# A minibinder against the methionine-rich face of a GNAT acetyltransferase

A methionine sat at the center of the site, one of three clustered on a single helix, with two tryptophans off to one side. The target was a GNAT family N-acetyltransferase from Paenibacillaceae, and the binder was a 66-residue miniprotein with three helices. All structures and outcomes here were computed predictions, not laboratory measurements.

Target sequence: MLETRIAKIEDEYFTYEVYASTRNAEVSAWGWEENDRNAFLSMQWMMQRNSYLLQFPDAENLIVTYEGLKAGRLMIRRTPQKIQVIDISLLPPFRNRGIGSSLLKKLQNEALMKGQVIELHVTLHSPARNLYERLGFQLQESSDLYWKMAWLPMQVNDSERRSGNE

Starting binder: MFFIFFDLPFLDPDESPREQFRKRLKSVVSDEEIEELARNFGGLTPEEIIELLEKLFERFIEYYRQ

Computed backbone of the complex, before any changes:
């Protein structure tokens, strides 16, 4: 059973673990000693957490649970116009099981009902980019480091049932 | 996963990377949090941990800008 709940203060270490797990492949490639790597990750986590609190004070910070186990983190911000996926991350044992897809499909169903777009950013070489493309997310902006992608709900579907995509 | 606040777009080309990092770090991390980092990573002074993190940030930037 896949569920989300609001993160509590006792979840802080877990959210750090999820963050660190998403960076492990990259930091391993850096060739850094363990203390340097851990110091940098801890600092990056503090800066991200504090910056998100400043930038997105109205965001929902959720714990993802799967089969009753804490599996990951989902941080989203809702406005009338859009859902921003600020962070969607799973611990390694829960990856490649359709969990990320299921979370995103739930958001797509909500966004469709409300006429919202869904926006996210993905690093250039992330394997998650393929998942977003398969779910119909489209490139909006690119830089040397990341893509901004969006999923746009279909406009009034009855008016679009005229033939052609125009 | 997204690294939204400390990626390249916020860097001012007219300031050194170390100045920008130190300024950004101080703006979002409290003195108490810096002191805790210093204690956890070898009993460093606050200035010593900041210096370490500045060096690591420069290596991080070099890795991603290649």
């Amino acid at each position: 059973m896949l569920e989300t709940r609001i993160a509590k203060i006792e979840d802080e270490y877990f959210t750090y673990e999820v963050y660190a797990s998403t960076r492990n492949a990259e930091v391993s490639a850096w060739g850094w000693e363990e203390n340097d790597r851990n110091a940098f990750l801890s600092m990056q986590w503090m800066m991200q957490r504090n910056s998100y609190l400043l930038q997105f004070p109205d965001a929902e910070n959720l714990i993802v649970t799967y089969e009753g186990l804490k599996a990951g983190r989902l941080m989203i911000r809702r406005t009338p116009q859009k859902i921003q996926v600020i962070d969607i991350s799973l611990l390694p044992p829960f990856r490649n099981r359709g969990i990320g897809s299921s979370l995103l499909k739930k958001l797509q169903n909500e966004a469709l009902m409300k006429g919202q777009v869904i926006e996210l950013h993905v690093t250039l070489h992330s394997p998650a980019r393929n998942l977003y493309e398969r779910l119909g997310f489209q490139l909006q902006e690119s830089s040397d480091l990341y893509w901004k992608m969006a999923w746009l709900p279909m406009q009034v579907n009855d008016s679009e049932r005229r033939s052609g995509n125009e | 996963m997204f690294f939204i606040f400390f990626d390249l777009p916020f860097l001012d080309p007219d300031e050194s990377p170390r100045e920008q990092f130190r300024k950004r770090l101080k703006s979002v991390v409290s003195d108490e949090e810096i002191e805790e980092l210093a204690r956890n990573f070898g009993g460093l002074t606050p200035e010593e941990i900041i210096e370490l993190l500045e060096k690591l940030f420069e290596r991080f930037i070099e890795y991603y800008r290649q």

Each variant was built on the best design so far, called the current lead, and compared with it. Every swap was in the binder.

## The third helix and the tryptophan edge

With tyrosine 63 to tryptophan, the predicted interface was about as good as that of the current lead. Tyr63 had rested on the target's Trp30, and the larger ring also reached Glu26 and Ala29. The extra coverage brought no evident benefit, so tyrosine stayed.

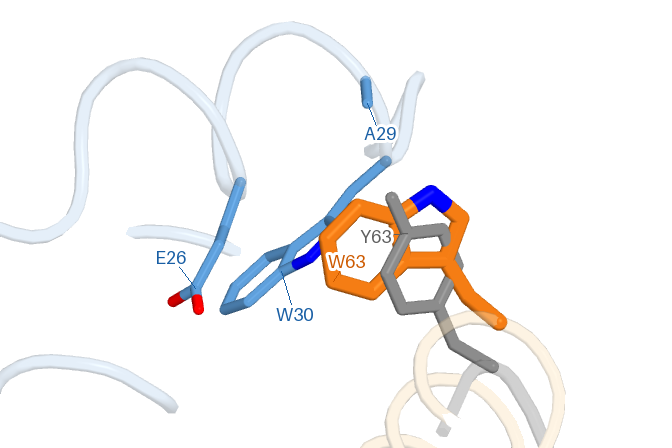
Tyrosine 63 to tryptophan beside Glu26, Ala29 and Trp30, with the old side chain gray, the new one orange and target residues blue. These views use one predicted model apiece and draw its polar contacts as dashes; the text follows the consensus of the predictions, so the two can differ.

Given leucine 52 to isoleucine, the variant was expected to bind far more weakly than the current lead. Leu52 had only grazed the target's Asp36, yet the variant had no reliable docked position. So small a contact could not explain this. Isoleucine branches at its beta carbon, which may have strained the third helix.

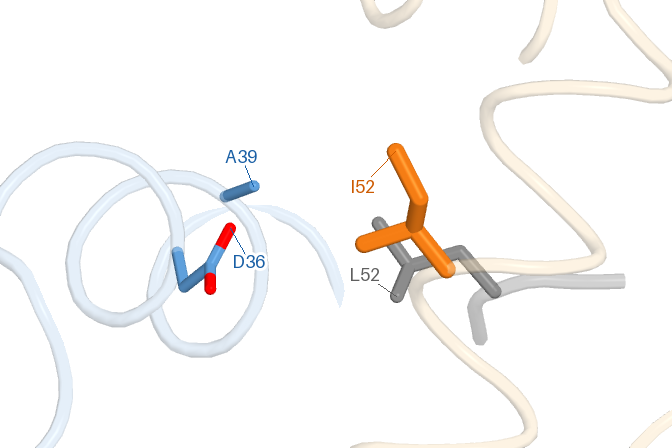
Leucine 52 to isoleucine near the target's Asp36 and Ala39.

## The methionine patch and its rim

For this binder, valine 29 to leucine was predicted to help binding. Both side chains lay against the target's Met46 and Met47 from the loop after the first helix, but the longer leucine probably fitted these flexible, nonpolar partners better. The binder shifted: its Glu33 met Met46, its Tyr64 gained a hydrogen bond to Trp30, and its Arg24 left Met47. This variant became the current lead.

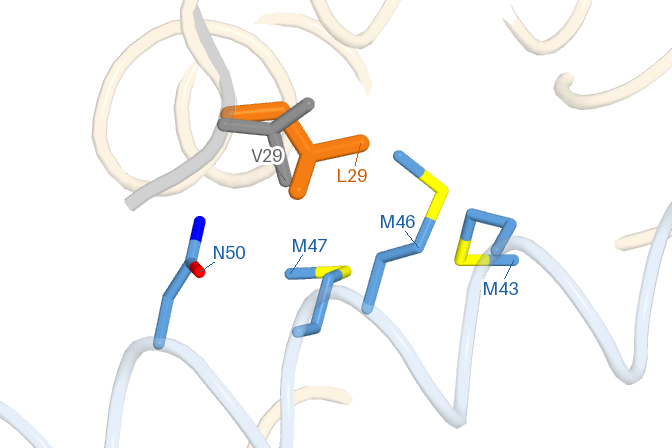
Valine 29 to leucine among the target's Met43, Met46, Met47 and Asn50.

The next variant combined leucine 29 to isoleucine with leucine 53 to isoleucine. Of the two designs, the current lead was by far the better predicted binder. Leu29 had covered the target's Met46 and Met47, and Leu53 its Ala39 and Met43. The variant could not be placed with confidence, and neither swap could be blamed alone.

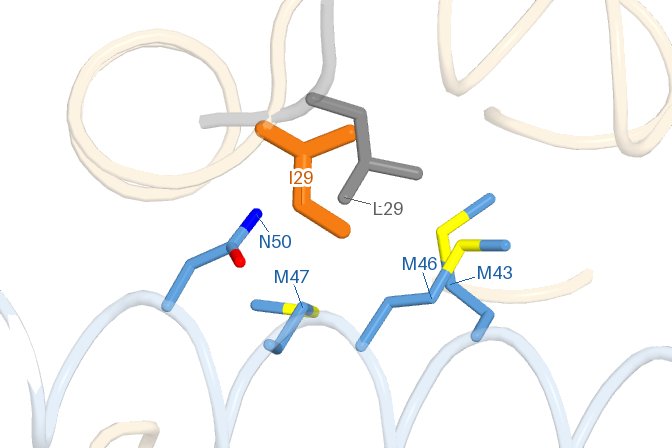
Leucine 29 to isoleucine beside the target's Met43, Met46, Met47 and Asn50.

Leucine 25 to isoleucine appeared to impair predicted binding severely. This first-helix position traded the target's Met43 for Met47, while the binder moved and its Phe6 lost Met47. Since the two side chains are isomers, shape seemed to matter here beyond hydrophobicity.

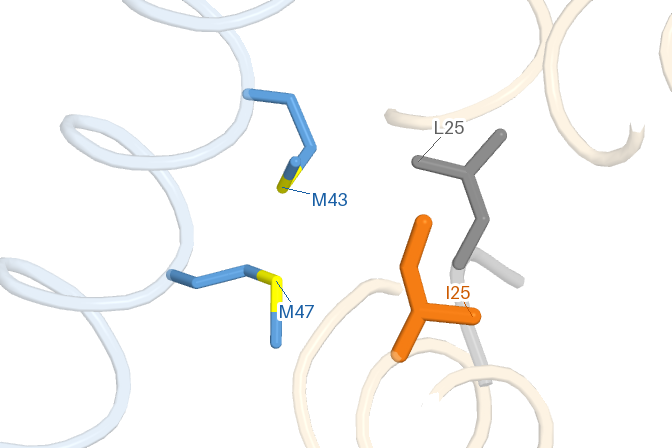
Leucine 25 to isoleucine against the target's Met43 and Met47.

Phenylalanine 41 to leucine seemed to diminish modelled affinity. From the loop after the second helix, the ring had spanned the target's Asn38, Ala39 and Ser42. Leucine kept only the first two, and the binder shifted. A flat ring probably covered these small and polar side chains better.

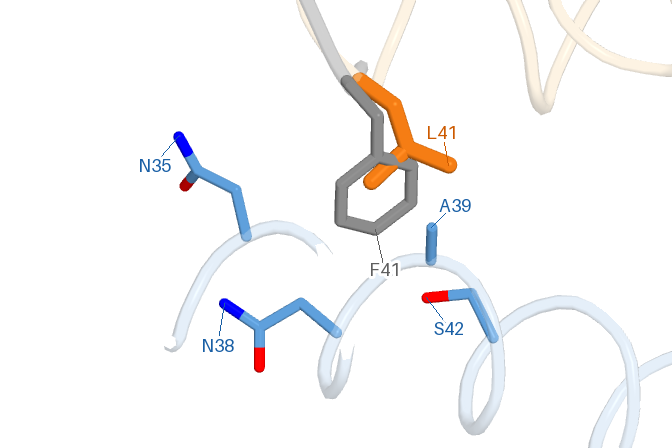
Phenylalanine 41 to leucine near the target's Asn35, Asn38, Ala39 and Ser42.

## The aromatic patch and the N-terminal loop

With leucine 52 to valine and leucine 56 to valine, the predicted interface was far poorer than that of the current lead. Leu56 had nestled against the target's Trp32, Asp36 and Phe40, while Leu52 only brushed Asp36. No dependable arrangement emerged. Shorter reach or two beta-branched residues in one helix could have been responsible.

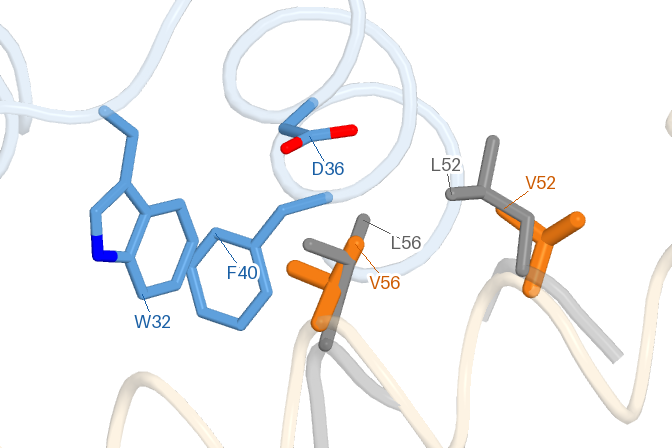
Leucine 56 to valine and leucine 52 to valine near the target's Trp32, Asp36 and Phe40.

Given phenylalanine 3 to leucine, the variant was expected to bind about as well as the current lead. Phe3 had skimmed the target's Arg23, whereas leucine settled on Tyr146. The N-terminal loop seemed able to change partners at little cost, and the swap was not kept.

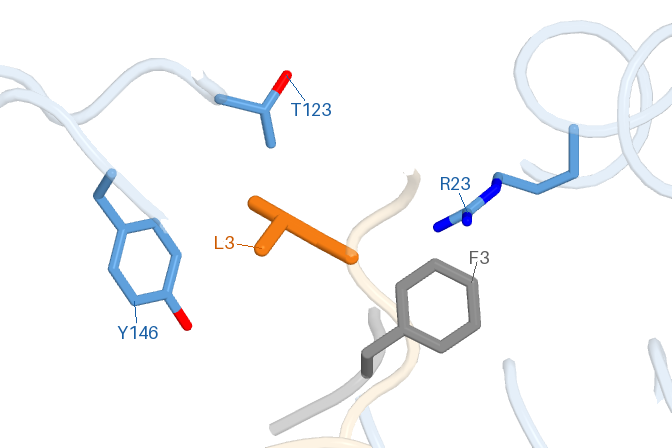
Phenylalanine 3 to leucine near the target's Arg23, Thr123 and Tyr146, with the old binder laid onto the new pose.

Together, glutamate 36 to lysine and leucine 56 to valine were predicted to hinder binding greatly. The binder's Glu36, in the second helix, had scarcely met the target's Met46, while Leu56 had lain on Trp32, Asp36 and Phe40. Docking again became uncertain. The recurrence of valine 56 made it the likelier cause, although the charge reversal was never tested separately.

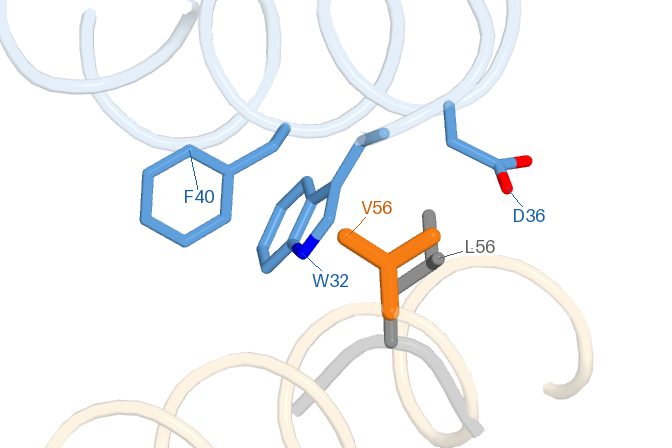
Leucine 56 to valine facing the target's Trp32, Asp36 and Phe40.

Between the current lead and a variant with phenylalanine 57 to leucine and tyrosine 64 to asparagine, the lead was much the stronger predicted binder. Position 57 went from resting on the target's Phe40 to hardly reaching it. Tyr64 had both covered and hydrogen-bonded to Glu26 and Trp30, whereas the short asparagine held no lasting contact. Either missing ring could have mattered.

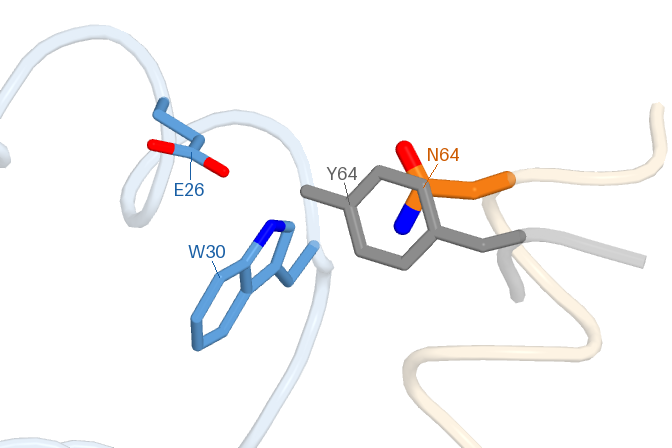
Tyrosine 64 to asparagine beside the target's Glu26 and Trp30.

Phenylalanine 3 to tyrosine appeared to have no real effect on predicted binding. In place of a faint touch on the target's Arg23, tyrosine hydrogen-bonded to Glu26 and lay against Glu26, Trp30 and Gln44. The binder's Phe5 gained Gln44, but its Phe6 lost Met47. Again the loop seemed to rearrange without profit, and Phe3 stayed.

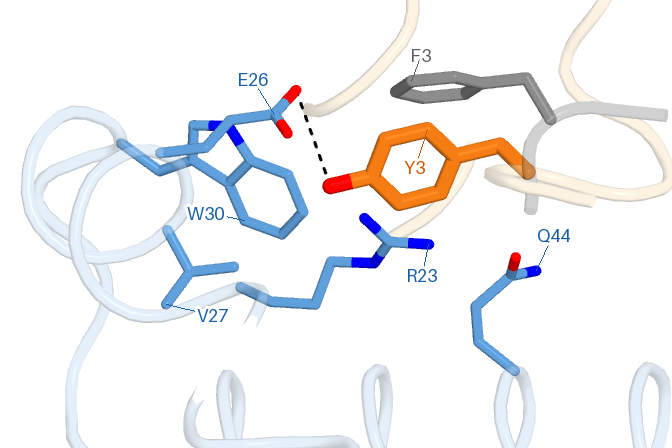
Phenylalanine 3 to tyrosine among the target's Arg23, Glu26, Trp30 and Gln44.

Phenylalanine 60 to tyrosine seemed to enhance modelled affinity. Both rings sat against the target's Trp30, Trp32 and Phe40, so the contacts did not explain the gain. The hydroxyl may have suited the polar border of this patch while the ring preserved the aromatic packing. This variant became the current lead.

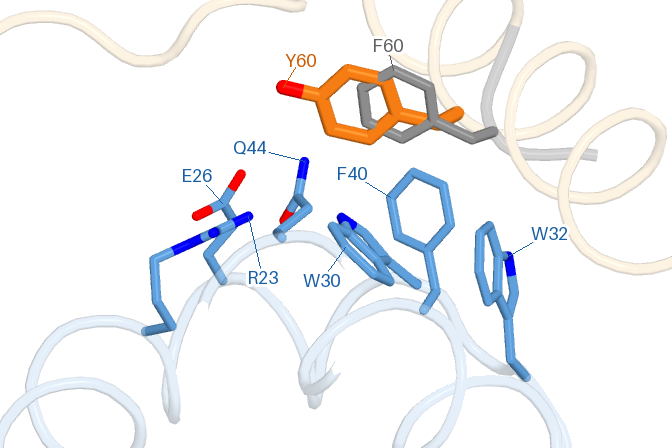
Tyrosine replacing phenylalanine 60 amid the target's Trp30, Trp32 and Phe40, with Arg23, Glu26 and Gln44 also drawn.

With leucine 56 to glutamine, the predicted interface was much worse than that of the current lead. Leucine's contacts with the target's Trp32, Asp36 and Phe40 gave way to an unresolved placement. A polar amide was presumably costly to bury between two aromatic rings. Together with the valine variants, this suggested a need for both nonpolar character and reach.

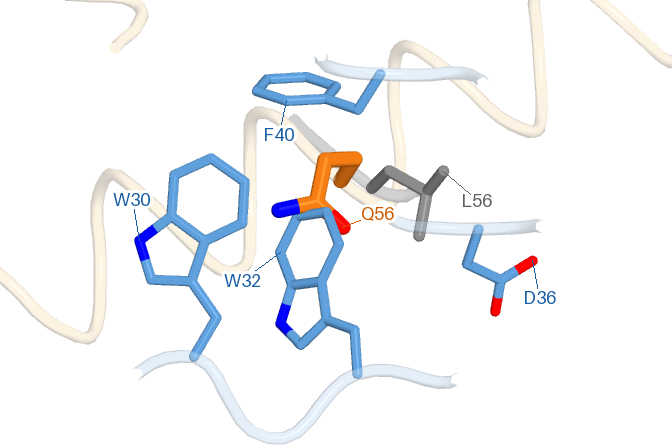
Leucine 56 to glutamine near the target's Trp30, Trp32, Asp36 and Phe40, with the variant laid onto the earlier design's pose.

## The methionine helix and its flanks

Given leucine 37 to proline, the variant was expected to fall far short of the current lead. Leu37 had bridged the target's Ser42, Met43 and Met46, and without it no credible complex emerged. Proline removes a backbone hydrogen-bond donor, so it probably disturbed the second helix as well as giving up that packing.

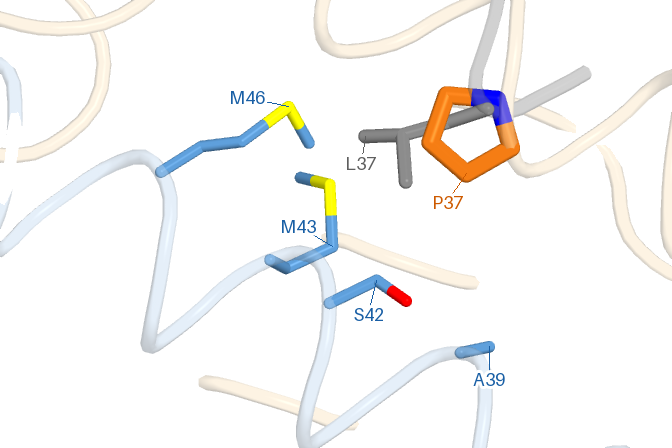
Leucine 37 to proline facing the target's Ala39, Ser42, Met43 and Met46.

For this binder, leucine 29 to alanine was predicted to weaken binding sharply. Alanine kept the target's Met46 but lost Met47, and as the binder moved, its Leu25 slid from Met43 to Met47. The single swaps here ranked leucine above valine and well above alanine, suggesting a space that needed filling.

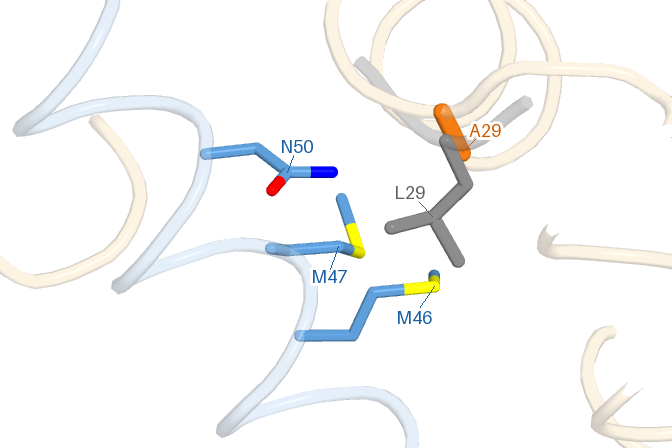
Leucine 29 to alanine beside the target's Met46, Met47 and Asn50.

Of the current lead and the phenylalanine 5 to proline variant, neither was the clearly better predicted binder. Phe5 had only brushed the target's Met47, and proline made no persistent contact. This loop position apparently had little to lose, and the swap was dropped.

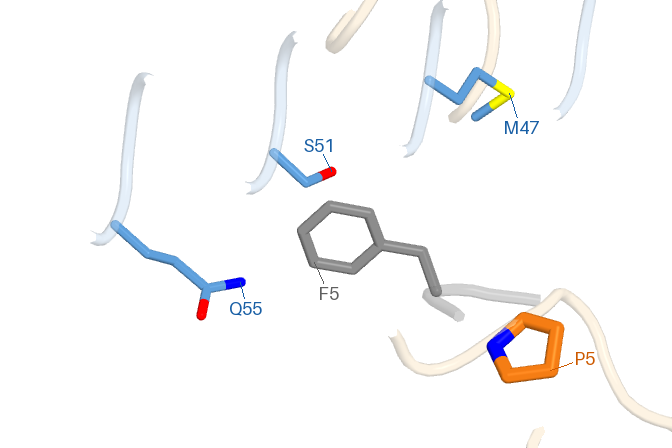
Phenylalanine 5 to proline near the target's Met47, Ser51 and Gln55.

Leucine 8 to tryptophan with leucine 53 to valine appeared to impair predicted binding heavily. Position 8, previously without a stable partner, lightly touched the target's Gln44, Leu145 and Tyr146. Position 53 kept Phe40 and Met43 but lost Ala39. The binder shifted, its Phe57 leaving Phe40 and its Tyr60 leaving Trp32, and a new salt bridge from its Asp7 to Arg23 did not compensate. Both beta-branched replacements of Leu53 had fared badly, though neither was tested alone.

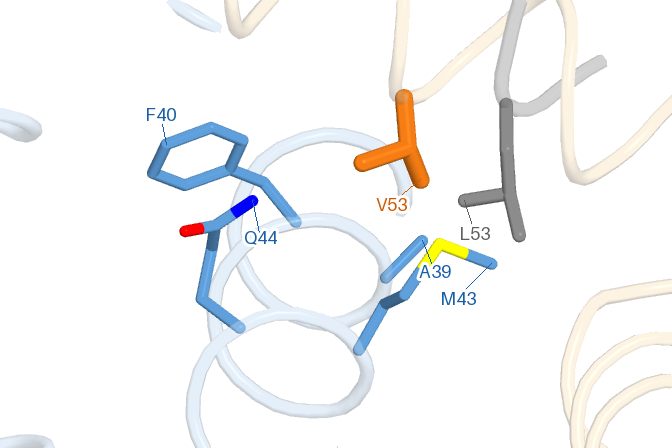
Leucine 53 to valine against the target's Ala39, Phe40, Met43 and Gln44.

Aspartate 7 to tryptophan with leucine 52 to tyrosine seemed to raise modelled affinity. Position 7 moved from the target's Leu145 to Met47, laying a broad ring on the methionine patch. Where leucine had only grazed Asp36, the binder's Tyr52 hydrogen-bonded to Asn35 and Asp36 and rested on Asp36 and Ala39. Unlike isoleucine and valine, it brought length and a hydroxyl without beta branching. The credit could not be divided, and both swaps entered the current lead.

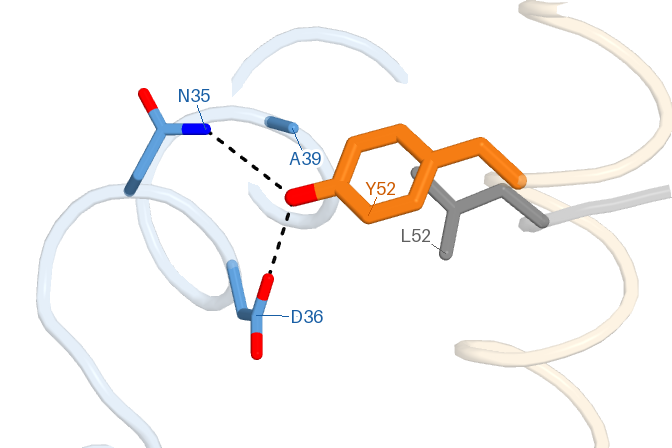
Leucine 52 to tyrosine beside the target's Asn35, Asp36 and Ala39.

With phenylalanine 2 to proline and phenylalanine 41 to histidine, the predicted interface roughly matched that of the current lead. Phe2 had lain on the target's Ile86 and His121, with a backbone hydrogen bond to the target's Tyr52, whereas proline only skimmed His121. His41 kept Asn38 and Ala39 and hydrogen-bonded to Ser42, the residue leucine had missed. Both swaps may have been harmless, or their effects may have cancelled. Neither was kept.

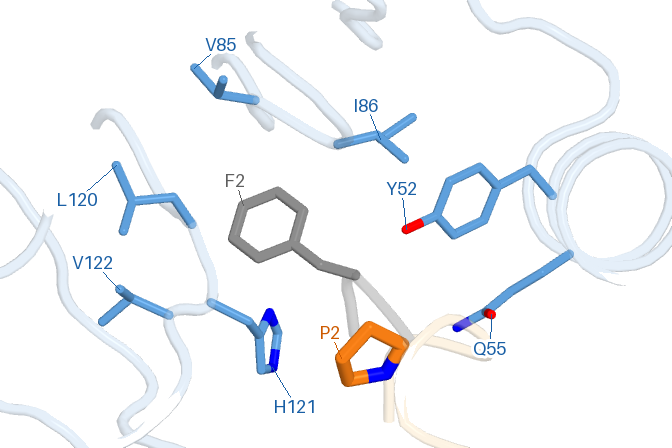
Phenylalanine 2 to proline near the target's Tyr52, Gln55, Val85, Ile86 and His121.

## The whole interface

The best design carried valine 29 to leucine, phenylalanine 60 to tyrosine, aspartate 7 to tryptophan and leucine 52 to tyrosine. It was predicted to bind far better than the starting design, with a confidently modelled interface.

Final binder: MFFIFFWLPFLDPDESPREQFRKRLKSVLSDEEIEELARNFGGLTPEEIIEYLEKLFERYIEYYRQ

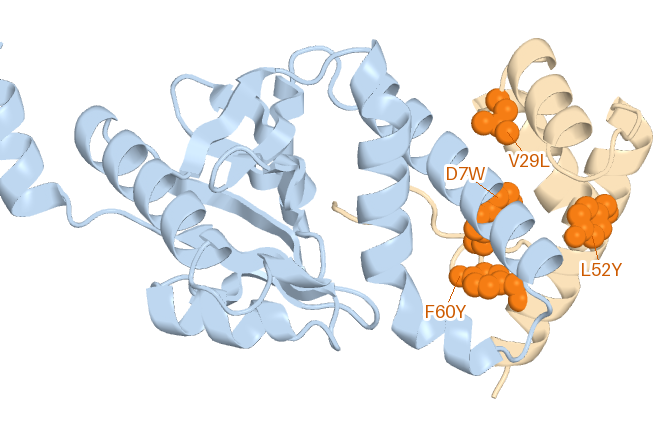
The final complex, with the target pale blue, the binder pale orange and side chains that differ from the start as orange spheres.

The predictions favored nonpolar cover over two target patches. On Met43, Met46 and Met47, they preferred the binder's leucines at 25, 29 and 37, accompanied by Leu53 and Trp7. On Trp30, Trp32 and Phe40, they favored Leu56 and Tyr60, supported by Phe57, Tyr64 and an aromatic residue at 63.

At the polar rim, the favored designs placed a ring at binder position 41 over Asn38, Ala39 and Ser42, and a tyrosine at 52 within hydrogen-bonding reach of Asn35 and Asp36. The binder's Glu33 paired with Arg49 and Asn50, and its Arg59 with Asp36, though neither was varied. Binder positions 3 and 5 tolerated the changes tried.

The predictions disfavored replacing interface leucines with beta-branched or shorter side chains, putting glutamine at 56 or proline at 37, and removing the rings at 57 and 64 together.